The target is a histidine phosphatase family protein from Flavobacteriaceae.

Target sequence: MRKLILVRHAKSSWLTSHEDKDRPLASRGIKDVNLVSSKAKEILPKKILIWSSTAKRAMDTGSIFTQNIGIPVENIIFRDDLYTFDAKQLEKIIKSCDNKNENLILFGHNEAITHFVNKFGDVSIDNVPTSGLVSIIFDTDTWENINKGKIEKFIFPRDLKS

Starting binder sequence: NEEELSEEEQDLLDRFFMEVSQPKFRNIFTSEEIRAIARIFYLIAVGRYEEARELYEELYERIAGSPEKQRLLREKVSEFRRLLREIRQ

This is the structural model for those sequences.
């Protein structure tokens, strides 16, 4: 069994004085991450590999998320190749995960995340929103051989707001 | 007025910001030029069309020494405007 948790980075500022990679989170994005991470505690495995894109918005989302769930921020592995919107790139990266890791969470970008979920999940979705979390369980012993998995849960900010 | 953008419009803007920050553009444009391109997208998205046009024309003339830069700028801005119109139909 392989468990994959995909998290799209939180809503960011549109400040164009920054390079895209350096755009900070918006205040509403931080609120959304807090809501999603709180709910996500219910499904997080005890042992999980944590990857993040090196875009500031992804790194900050991952830092807030992991801090909220009680995991040291130092456990996050930052990967430049996750700074991508390309679903084929994302798929390649996920399939390269060391098989000793049964559980993987990553903080990344659309449209790669939405396309991946639609290709490898058993439920179609229109869009994974910012701060959105998708958990997929694959019945396989290797990341390279993942195929259609079962969506365990969607955790989206709009579904957690009154 | 980013609070007035729909989720789909915000996703389009986020995609285009990221796309022009990829190697295809970073290997050709300076960081300042990339930020200007991103600002053109933002201004178009929030309906500040006159400002967008002025920045586009200024940038277009500044890069006039490079037909490749001018072509990429024109193509990417045209694509953004088209996709944005499709969302807003």
């Amino acid at each position: 069994m392989r468990k994959l948790i995909l998290v799209r980075h939180a809503k960011s500022s549109w400040l164009t004085s920054h390079e895209d990679k350096d755009r900070p989170l918006a205040s509403r994005g931080i609120k959304d991450v807090n809501l999603v991470s709180s709910k996500a505690k219910e499904i997080l495995p005890k042992k999980i590999l944590i990857w993040s894109s090196t875009a500031k918005r992804a790194m900050d989302t991952g830092s807030i998320f992991t801090q909220n769930i009680g995991i040291p921020v130092e456990n996050i592995i930052f990967r430049d190749d996750l700074y991508t919107f390309d679903a084929k790139q994302l798929e390649k990266i996920i399939k390269s995960c060391d098989n000793k890791n049964e559980n993987l969470i990553l903080f990344g970008h659309n449209e790669a995340i939405t396309h991946f979920v639609n290709k490898f999940g058993d439920v179609s979705i229109d869009n994974v929103p910012t701060s959105g979390l998708v958990s997929i369980i694959f019945d396989t012993d290797t990341w390279e051989n993942i195929n259609k998995g079962k969506i365990e849960k969607f955790i989206f900010p709009r579904d957690l707001k009154s | 007025n980013e609070e007035e953008l729909s989720e789909e419009e915000q996703d389009l803007l986020d995609r285009f910001f990221m796309e022009v920050s990829q190697p295809k553009f970073r290997n050709i444009f300076t960081s300042e030029e990339i930020r200007a391109i991103a600002r053109i997208f933002y201004l178009i998205a929030v309906g500040r069309y006159e400002e967008a046009r002025e920045l586009y024309e200024e940038l277009y003339e500044r890069i006039a020494g490079s037909p490749e830069k001018q072509r990429l700028l024109r193509e990417k801005v045209s694509e953004f405007r088209r996709l944005l119109r499709e969302i807003r139909q």

All structures and outcomes here are computed rather than measured, with a model's assessment of the interface standing in for binding.

## Mutant 1: Q10G, F17E

Both changes fall in the binder's first helix. Q10 hydrogen-bonds to target K11 and rests against W14, while F17 lies among target W14, T16, D20 and R23. The mutant ranks far worse than the starting design, which remains the current lead. The model cannot place it reliably. Glycine removes a side chain and tends to loosen helices, and glutamate puts a negative charge near target D20, so either could be responsible.

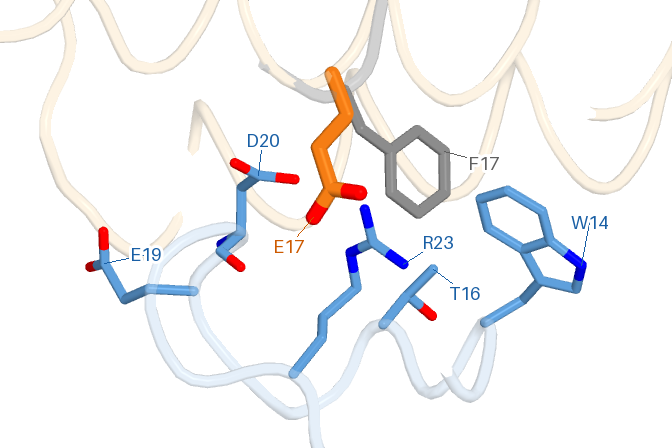
F17E laid onto the starting pose near target W14, T16, D20 and R23, with the old side chain gray, the new one orange and target residues blue. The close-ups each come from a single predicted structure, whose polar contacts are dashed; the text follows the consensus of the predictions, so the two can differ.

## Mutant 2: A38M

A38, in the binder's third helix, only grazes target T16. With methionine there, predicted binding is stronger, and this becomes the current lead. M38 packs against target D20, suggesting that the long, flexible side chain fills space alanine cannot reach.

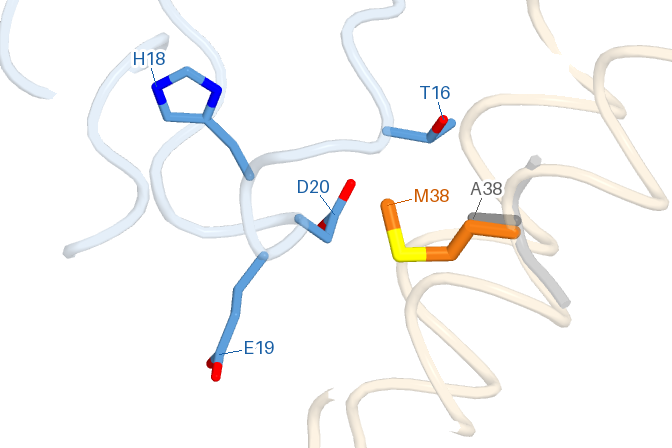
A38M beside target T16, H18, E19 and D20.

## Mutant 3: Q10Y, D14F, M18V, M38N

Binder Q10 meets target K11 and W14, and D14 forms salt bridges with target R23 and R57. M18 nestles against target Y83, T84, F85 and H109, and M38 against D20. The calculation strongly disfavors this combination and finds no dependable pose. Losing the acid beside the arginines is a plausible cause, though shortening either methionine may also cost packing.

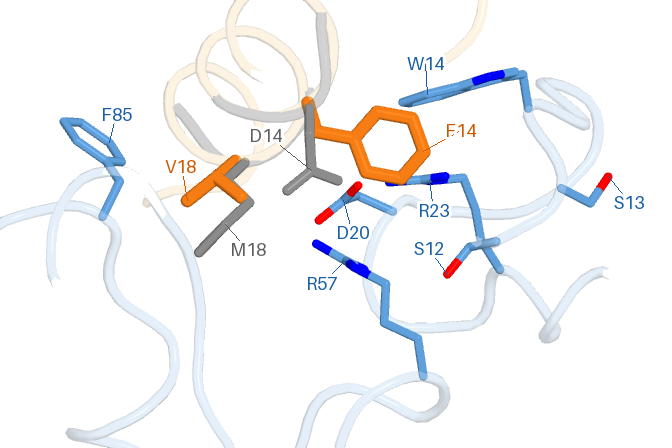
D14F and M18V laid onto the lead's pose, near target W14, R23, R57 and F85.

## Mutant 4: F17W, E19I

In the first helix, F17 touches target W14, T16, D20 and R23, and the binder's E19 leans on target F85. This mutant is expected to be a much weaker binder, and its position on the target is uncertain. Tryptophan may crowd the space that phenylalanine fills, but its effect cannot be separated from that of isoleucine.

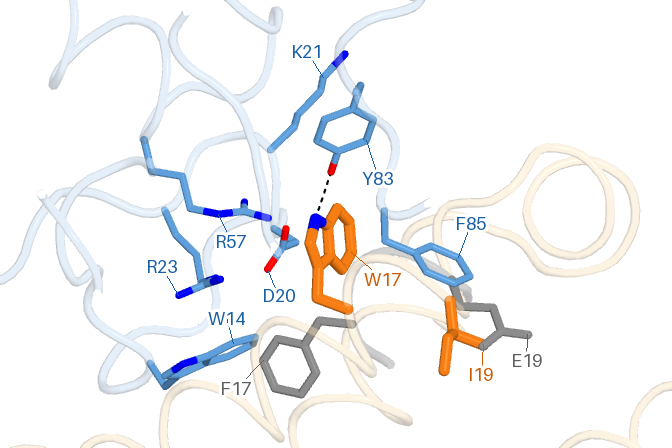
F17W and E19I with target W14, D20, R23 and F85.

## Mutant 5: Q22M, R39H

Q22, in a binder loop, brushes target Y83, while R39 in the third helix packs against target T16. The pair is superior by the score and is carried forward. M22 now lies against Y83, H39 adds a hydrogen bond to T16, and binder M38 also reaches T16. Methionine suits an aromatic face and histidine can pair with a threonine hydroxyl, so both may contribute.

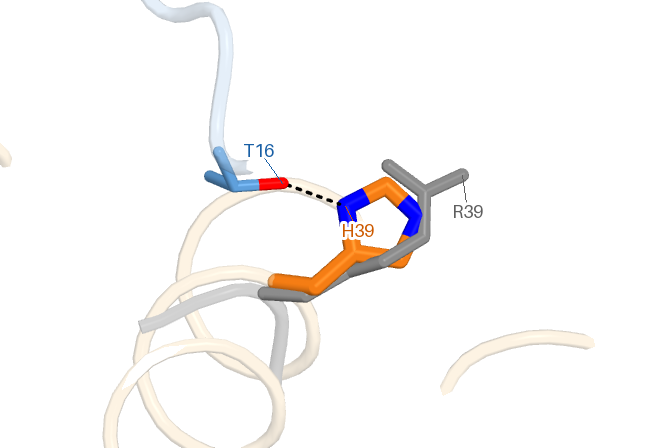
R39H next to target T16.

## Mutant 6: Q10Y, D11N

Binder Q10 hydrogen-bonds to target K11 and touches W14. Its neighbor D11 makes a salt bridge with target R8 and a hydrogen bond with N127. The mutant ranks better and becomes the current lead.

Y10 packs against target K11, W14 and T130 and hydrogen-bonds to the S12 backbone. N11 hydrogen-bonds to R8 and N127, so this position can work without a charge. Elsewhere, binder D14 gains a salt bridge to target R8, binder R26 gains one to target E19, and binder L5 meets W14, while binder R15 loses its bridge to target E111. Q10Y also appeared in mutant 3, a reminder that a group's outcome says little about each member.

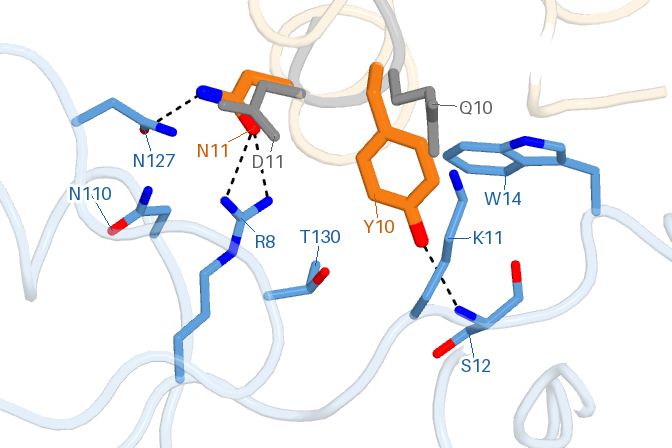
Q10Y and D11N among target R8, K11, S12, W14, N127 and T130.

## Mutant 7: L5W

L5, in the loop before the binder's first helix, rests on target W14. Predicted binding is essentially unchanged, so the current lead keeps its leucine. W5 touches the same residue, and the larger ring apparently adds little.

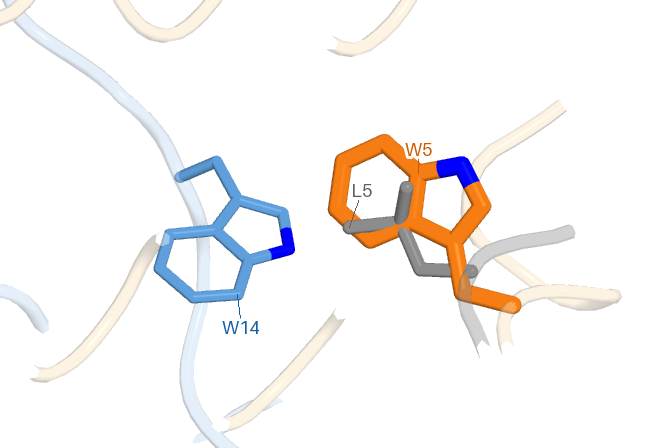
L5W against target W14.

## Mutant 8: E3D, L5W, E7H, A64G

In the binder's opening loop, E3 skims target K11 and L5 touches W14. E7, in the first helix, hydrogen-bonds to target N127 and forms a salt bridge with R158, while loop residue A64 has no lasting target contact. The calculation favors this mutant, and all four changes enter the current lead.

H7 gives up the salt bridge but hydrogen-bonds to target D126 and packs against N127. W5 stays on W14, and neither D3 nor G64 engages the target steadily. Since L5W alone made little difference, replacing an acid near D126 is a tempting explanation, but E7H is never tested alone.

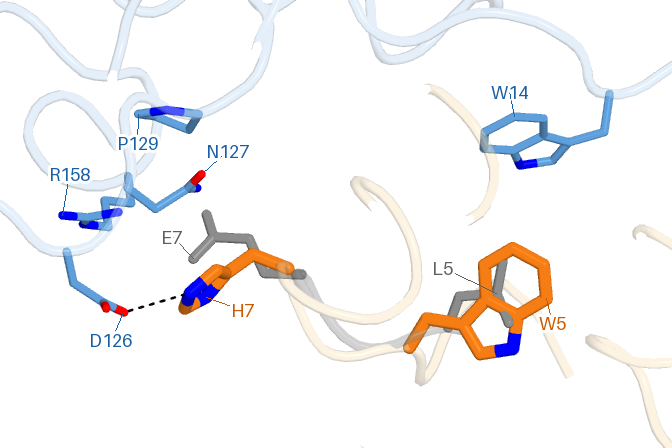
E7H and L5W with target W14, D126, N127 and R158.

## Mutant 9: L13F, S21T

Both positions are in the first helix, where L13 packs against target W14 and S21 only just reaches target D20 and Y83. Predicted binding is far weaker, and the current lead stands. Yet F13 still touches W14, while T21 packs against D20 and hydrogen-bonds to Y83. The contacts do not explain the decline, and adding interactions evidently need not improve a design.

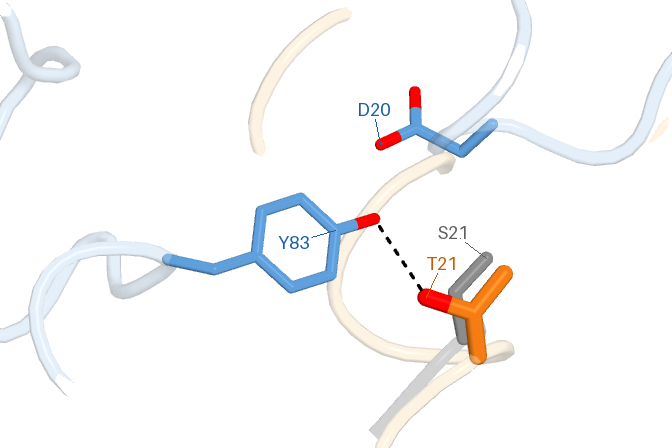
S21T beside target D20 and Y83.

## Mutant 10: E2D, D14S, E19H, M22F

Binder E2 touches target W14, and D14 bridges to target R8, R23 and R57. The binder's E19 and M22 rest on target F85 and Y83, respectively. The mutant is markedly inferior by the score, with no trustworthy pose. Serine is small, so crowding at position 14 is unlikely. The missing charge is a better suspect, although the other changes cloud the picture.

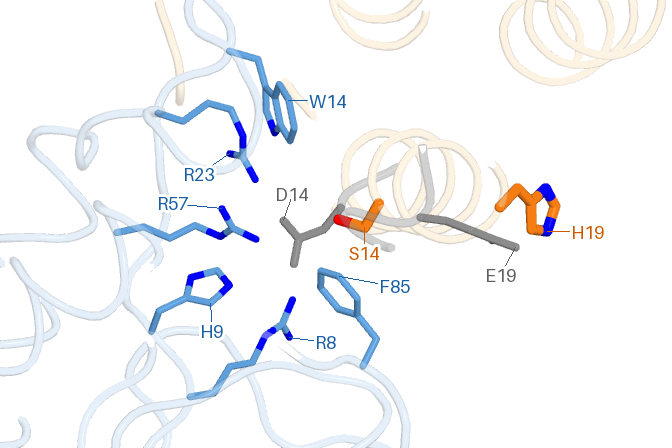
D14S and E19H with target R8, R23, R57 and F85.

## Mutant 11: N11Q

Binder N11 hydrogen-bonds to target R8 and N127, and glutamine offers the same amide on a chain one carbon longer. This mutant ranks far worse. Q11 bonds to target N110 and N127, leaving R8, and binder D14 also loses its salt bridge to R8. Aspartate and asparagine, which are similar in length, both engage R8, so reach seems to matter more here than charge.

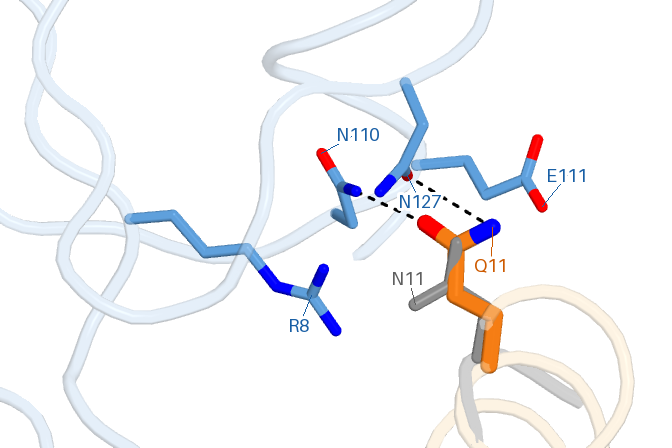
N11Q among target R8, N110, E111 and N127.

## Mutant 12: N11Q, L13F

This pairing alters binder N11, the partner of target R8 and N127, and L13, which lies against target W14. A much weaker binder is expected, and the model settles on no convincing pose. N11Q alone could account for the drop, so little is learned about phenylalanine.

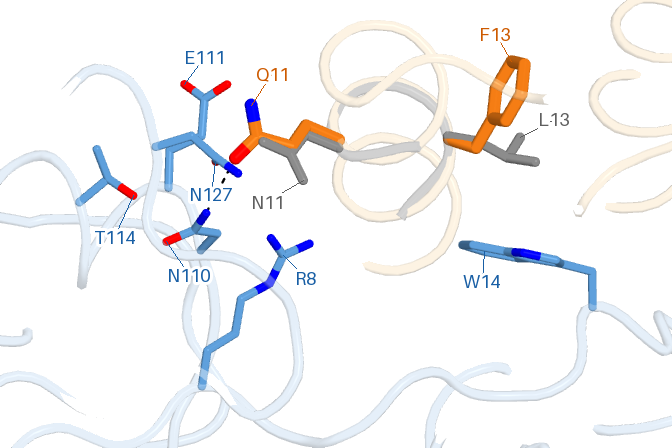
N11Q and L13F near target R8, W14, N110 and N127.

## Mutant 13: E2G, F17W, E19L, R35M

Binder E2 touches target W14, F17 sits among target W14, T16, D20 and R23, and binder E19 meets target F85. R35, in the third helix, packs against target S17 and H18. The calculation disfavors the mutant, so the current lead is kept.

G2 has no stable contact, and W17 trades target D20 for L15. L19 and M35 keep the old partners, with M35 also reaching target E19. Binder R15 gains a salt bridge to target E111, but the links from binder D14 to R8 and from binder H39 to T16 disappear. The larger ring may shift the binder slightly, which would fit these more distant losses.

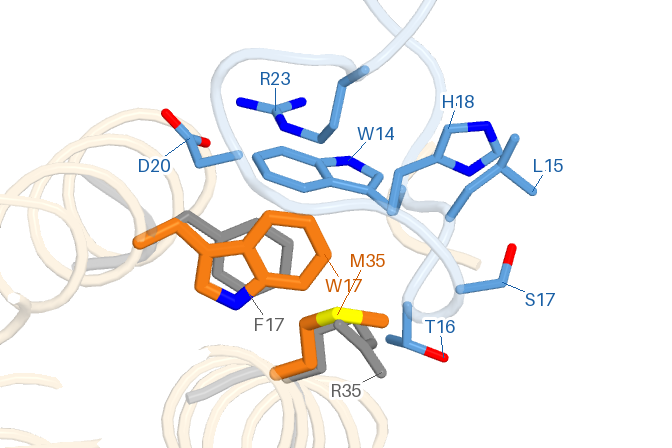
F17W and R35M with target W14, L15, T16, S17, H18, D20 and R23.

## Mutant 14: R15E, E19A

Binder R15 and E19, a helical turn apart, both lean on target F85. The mutant ranks about level with the current lead and is not adopted. E15 and A19 still touch F85, and binder N11 gains a hydrogen bond to target E111. Tolerance of both a charge reversal and a truncation suggests that these positions are fairly permissive.

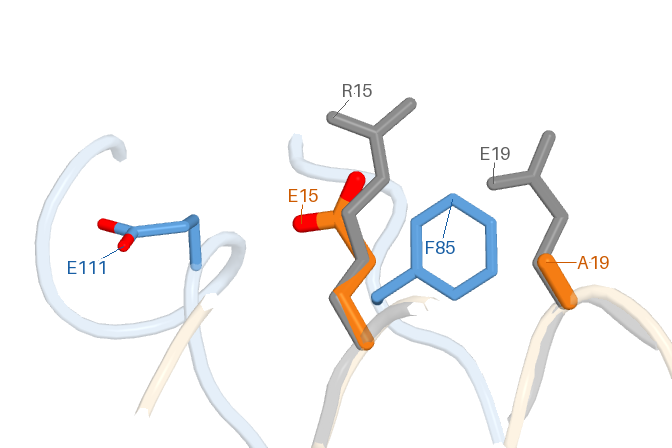
R15E and E19A near target F85 and E111.

## Mutant 15: N11Y, R15T

Binder N11 hydrogen-bonds to target R8 and N127, while R15 rests on target F85. Predicted binding falls sharply, and the docking becomes unreliable. Position 15 has just tolerated glutamate, whereas position 11 did not tolerate even glutamine, making the bulky tyrosine the likelier cause.

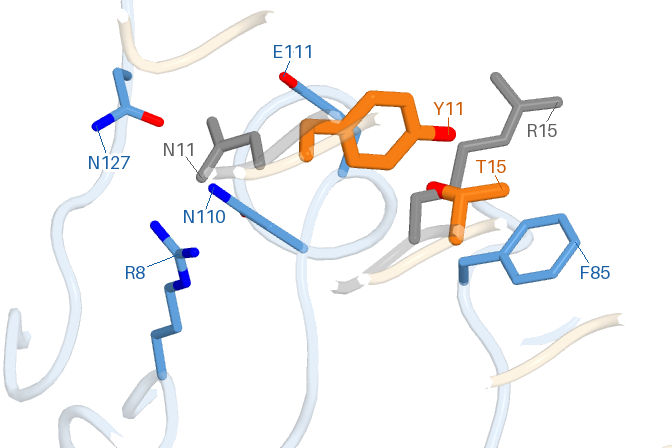
N11Y and R15T with target R8, F85, N110 and N127.

## Mutant 16: D14W, M18I, S21L, H39L

Binder D14 pairs with target R8, R23 and R57, and M18 packs among target Y83, T84, F85 and H109. S21 grazes target D20 and Y83, and H39 hydrogen-bonds to target T16. By the score this mutant is far inferior, and no clear pose emerges. The changes remove the groups that make those salt bridges and that hydrogen bond, and branched isoleucine may fit poorly where methionine can bend. Their separate costs are unknown.

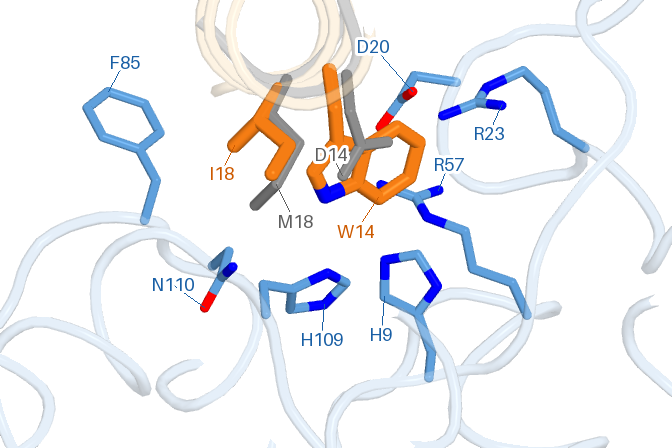
D14W and M18I laid onto the lead's pose, near target R23, R57, F85 and H109.

## Mutant 17: R26Y, Y42L

R26, in the binder's second helix, forms a salt bridge with target E19, and Y42 in the third packs against target W14. The mutant ranks worse than the current lead. Y26 hydrogen-bonds to E19 and packs against it, L42 touches W14 and T16, and binder H39 loses its hydrogen bond to T16. Giving up a charge pair, an aromatic partner for W14, or that bond could each explain the result.

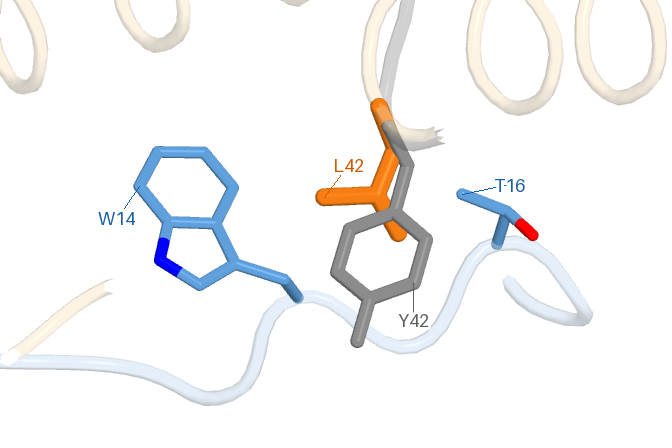
Y42L beside target W14 and T16.

## Mutant 18: D14Y, R15S

Binder D14 bridges to target R8, R23 and R57, and R15 touches target F85. Predicted binding is much weaker, with no credible pose. As position 15 appears permissive, suspicion falls mainly on the loss of aspartate.

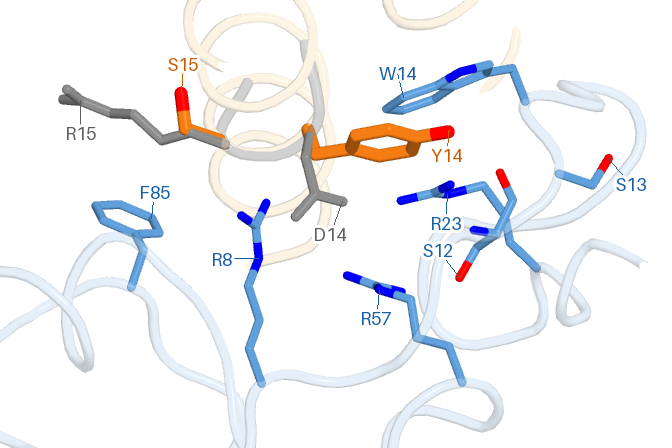
D14Y and R15S laid onto the lead's pose, near target R8, R23, R57 and F85.

## The resulting design

The best design overall is mutant 8, which ranks far better than the start and has a confidently predicted interface. It carries E3D, L5W, E7H, Q10Y, D11N, Q22M, A38M, R39H and A64G.

Final sequence: NEDEWSHEEYNLLDRFFMEVSMPKFRNIFTSEEIRAIMHIFYLIAVGRYEEARELYEELYERIGGSPEKQRLLREKVSEFRRLLREIRQ

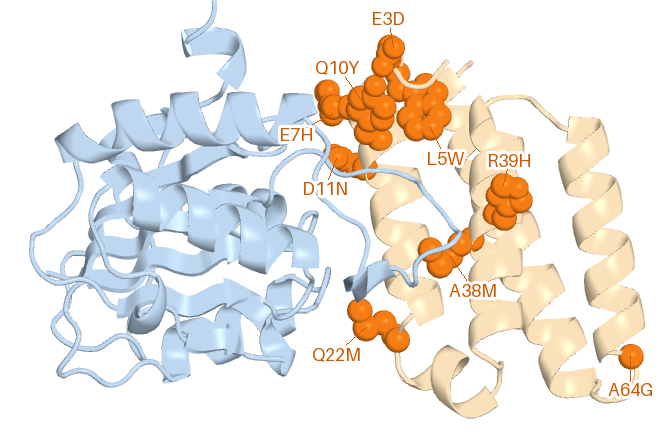
The final complex, with the target pale blue, the binder pale orange and side chains that differ from the start as orange spheres.

## What the target wants

The predictions favor a short acid at binder position 14, facing target R8, R23 and R57, despite the nearby target D20. Every mutant replacing it ranks far worse, though all carry other changes. Beside it, position 11 appears to need a short polar side chain, asparagine or aspartate, that reaches R8 and N127.

Around this polar center, the favored design surrounds target W14 with aromatic and nonpolar side chains at binder positions 5, 10, 13, 17 and 42. Binder M18 and M22 cover the patch around target Y83, and M38 reaches target D20, the only gain traced to a lone change. At the edges, binder H7, H39 and R26 supply polar partners for target D126, T16 and E19, while binder positions 15 and 19 seem more forgiving.

The calculations argue against lengthening residue 11 or removing the charge at 14. With less certainty, since these changes always came in groups, they also discourage larger side chains at 13, 17 and 21 and branched ones at 18.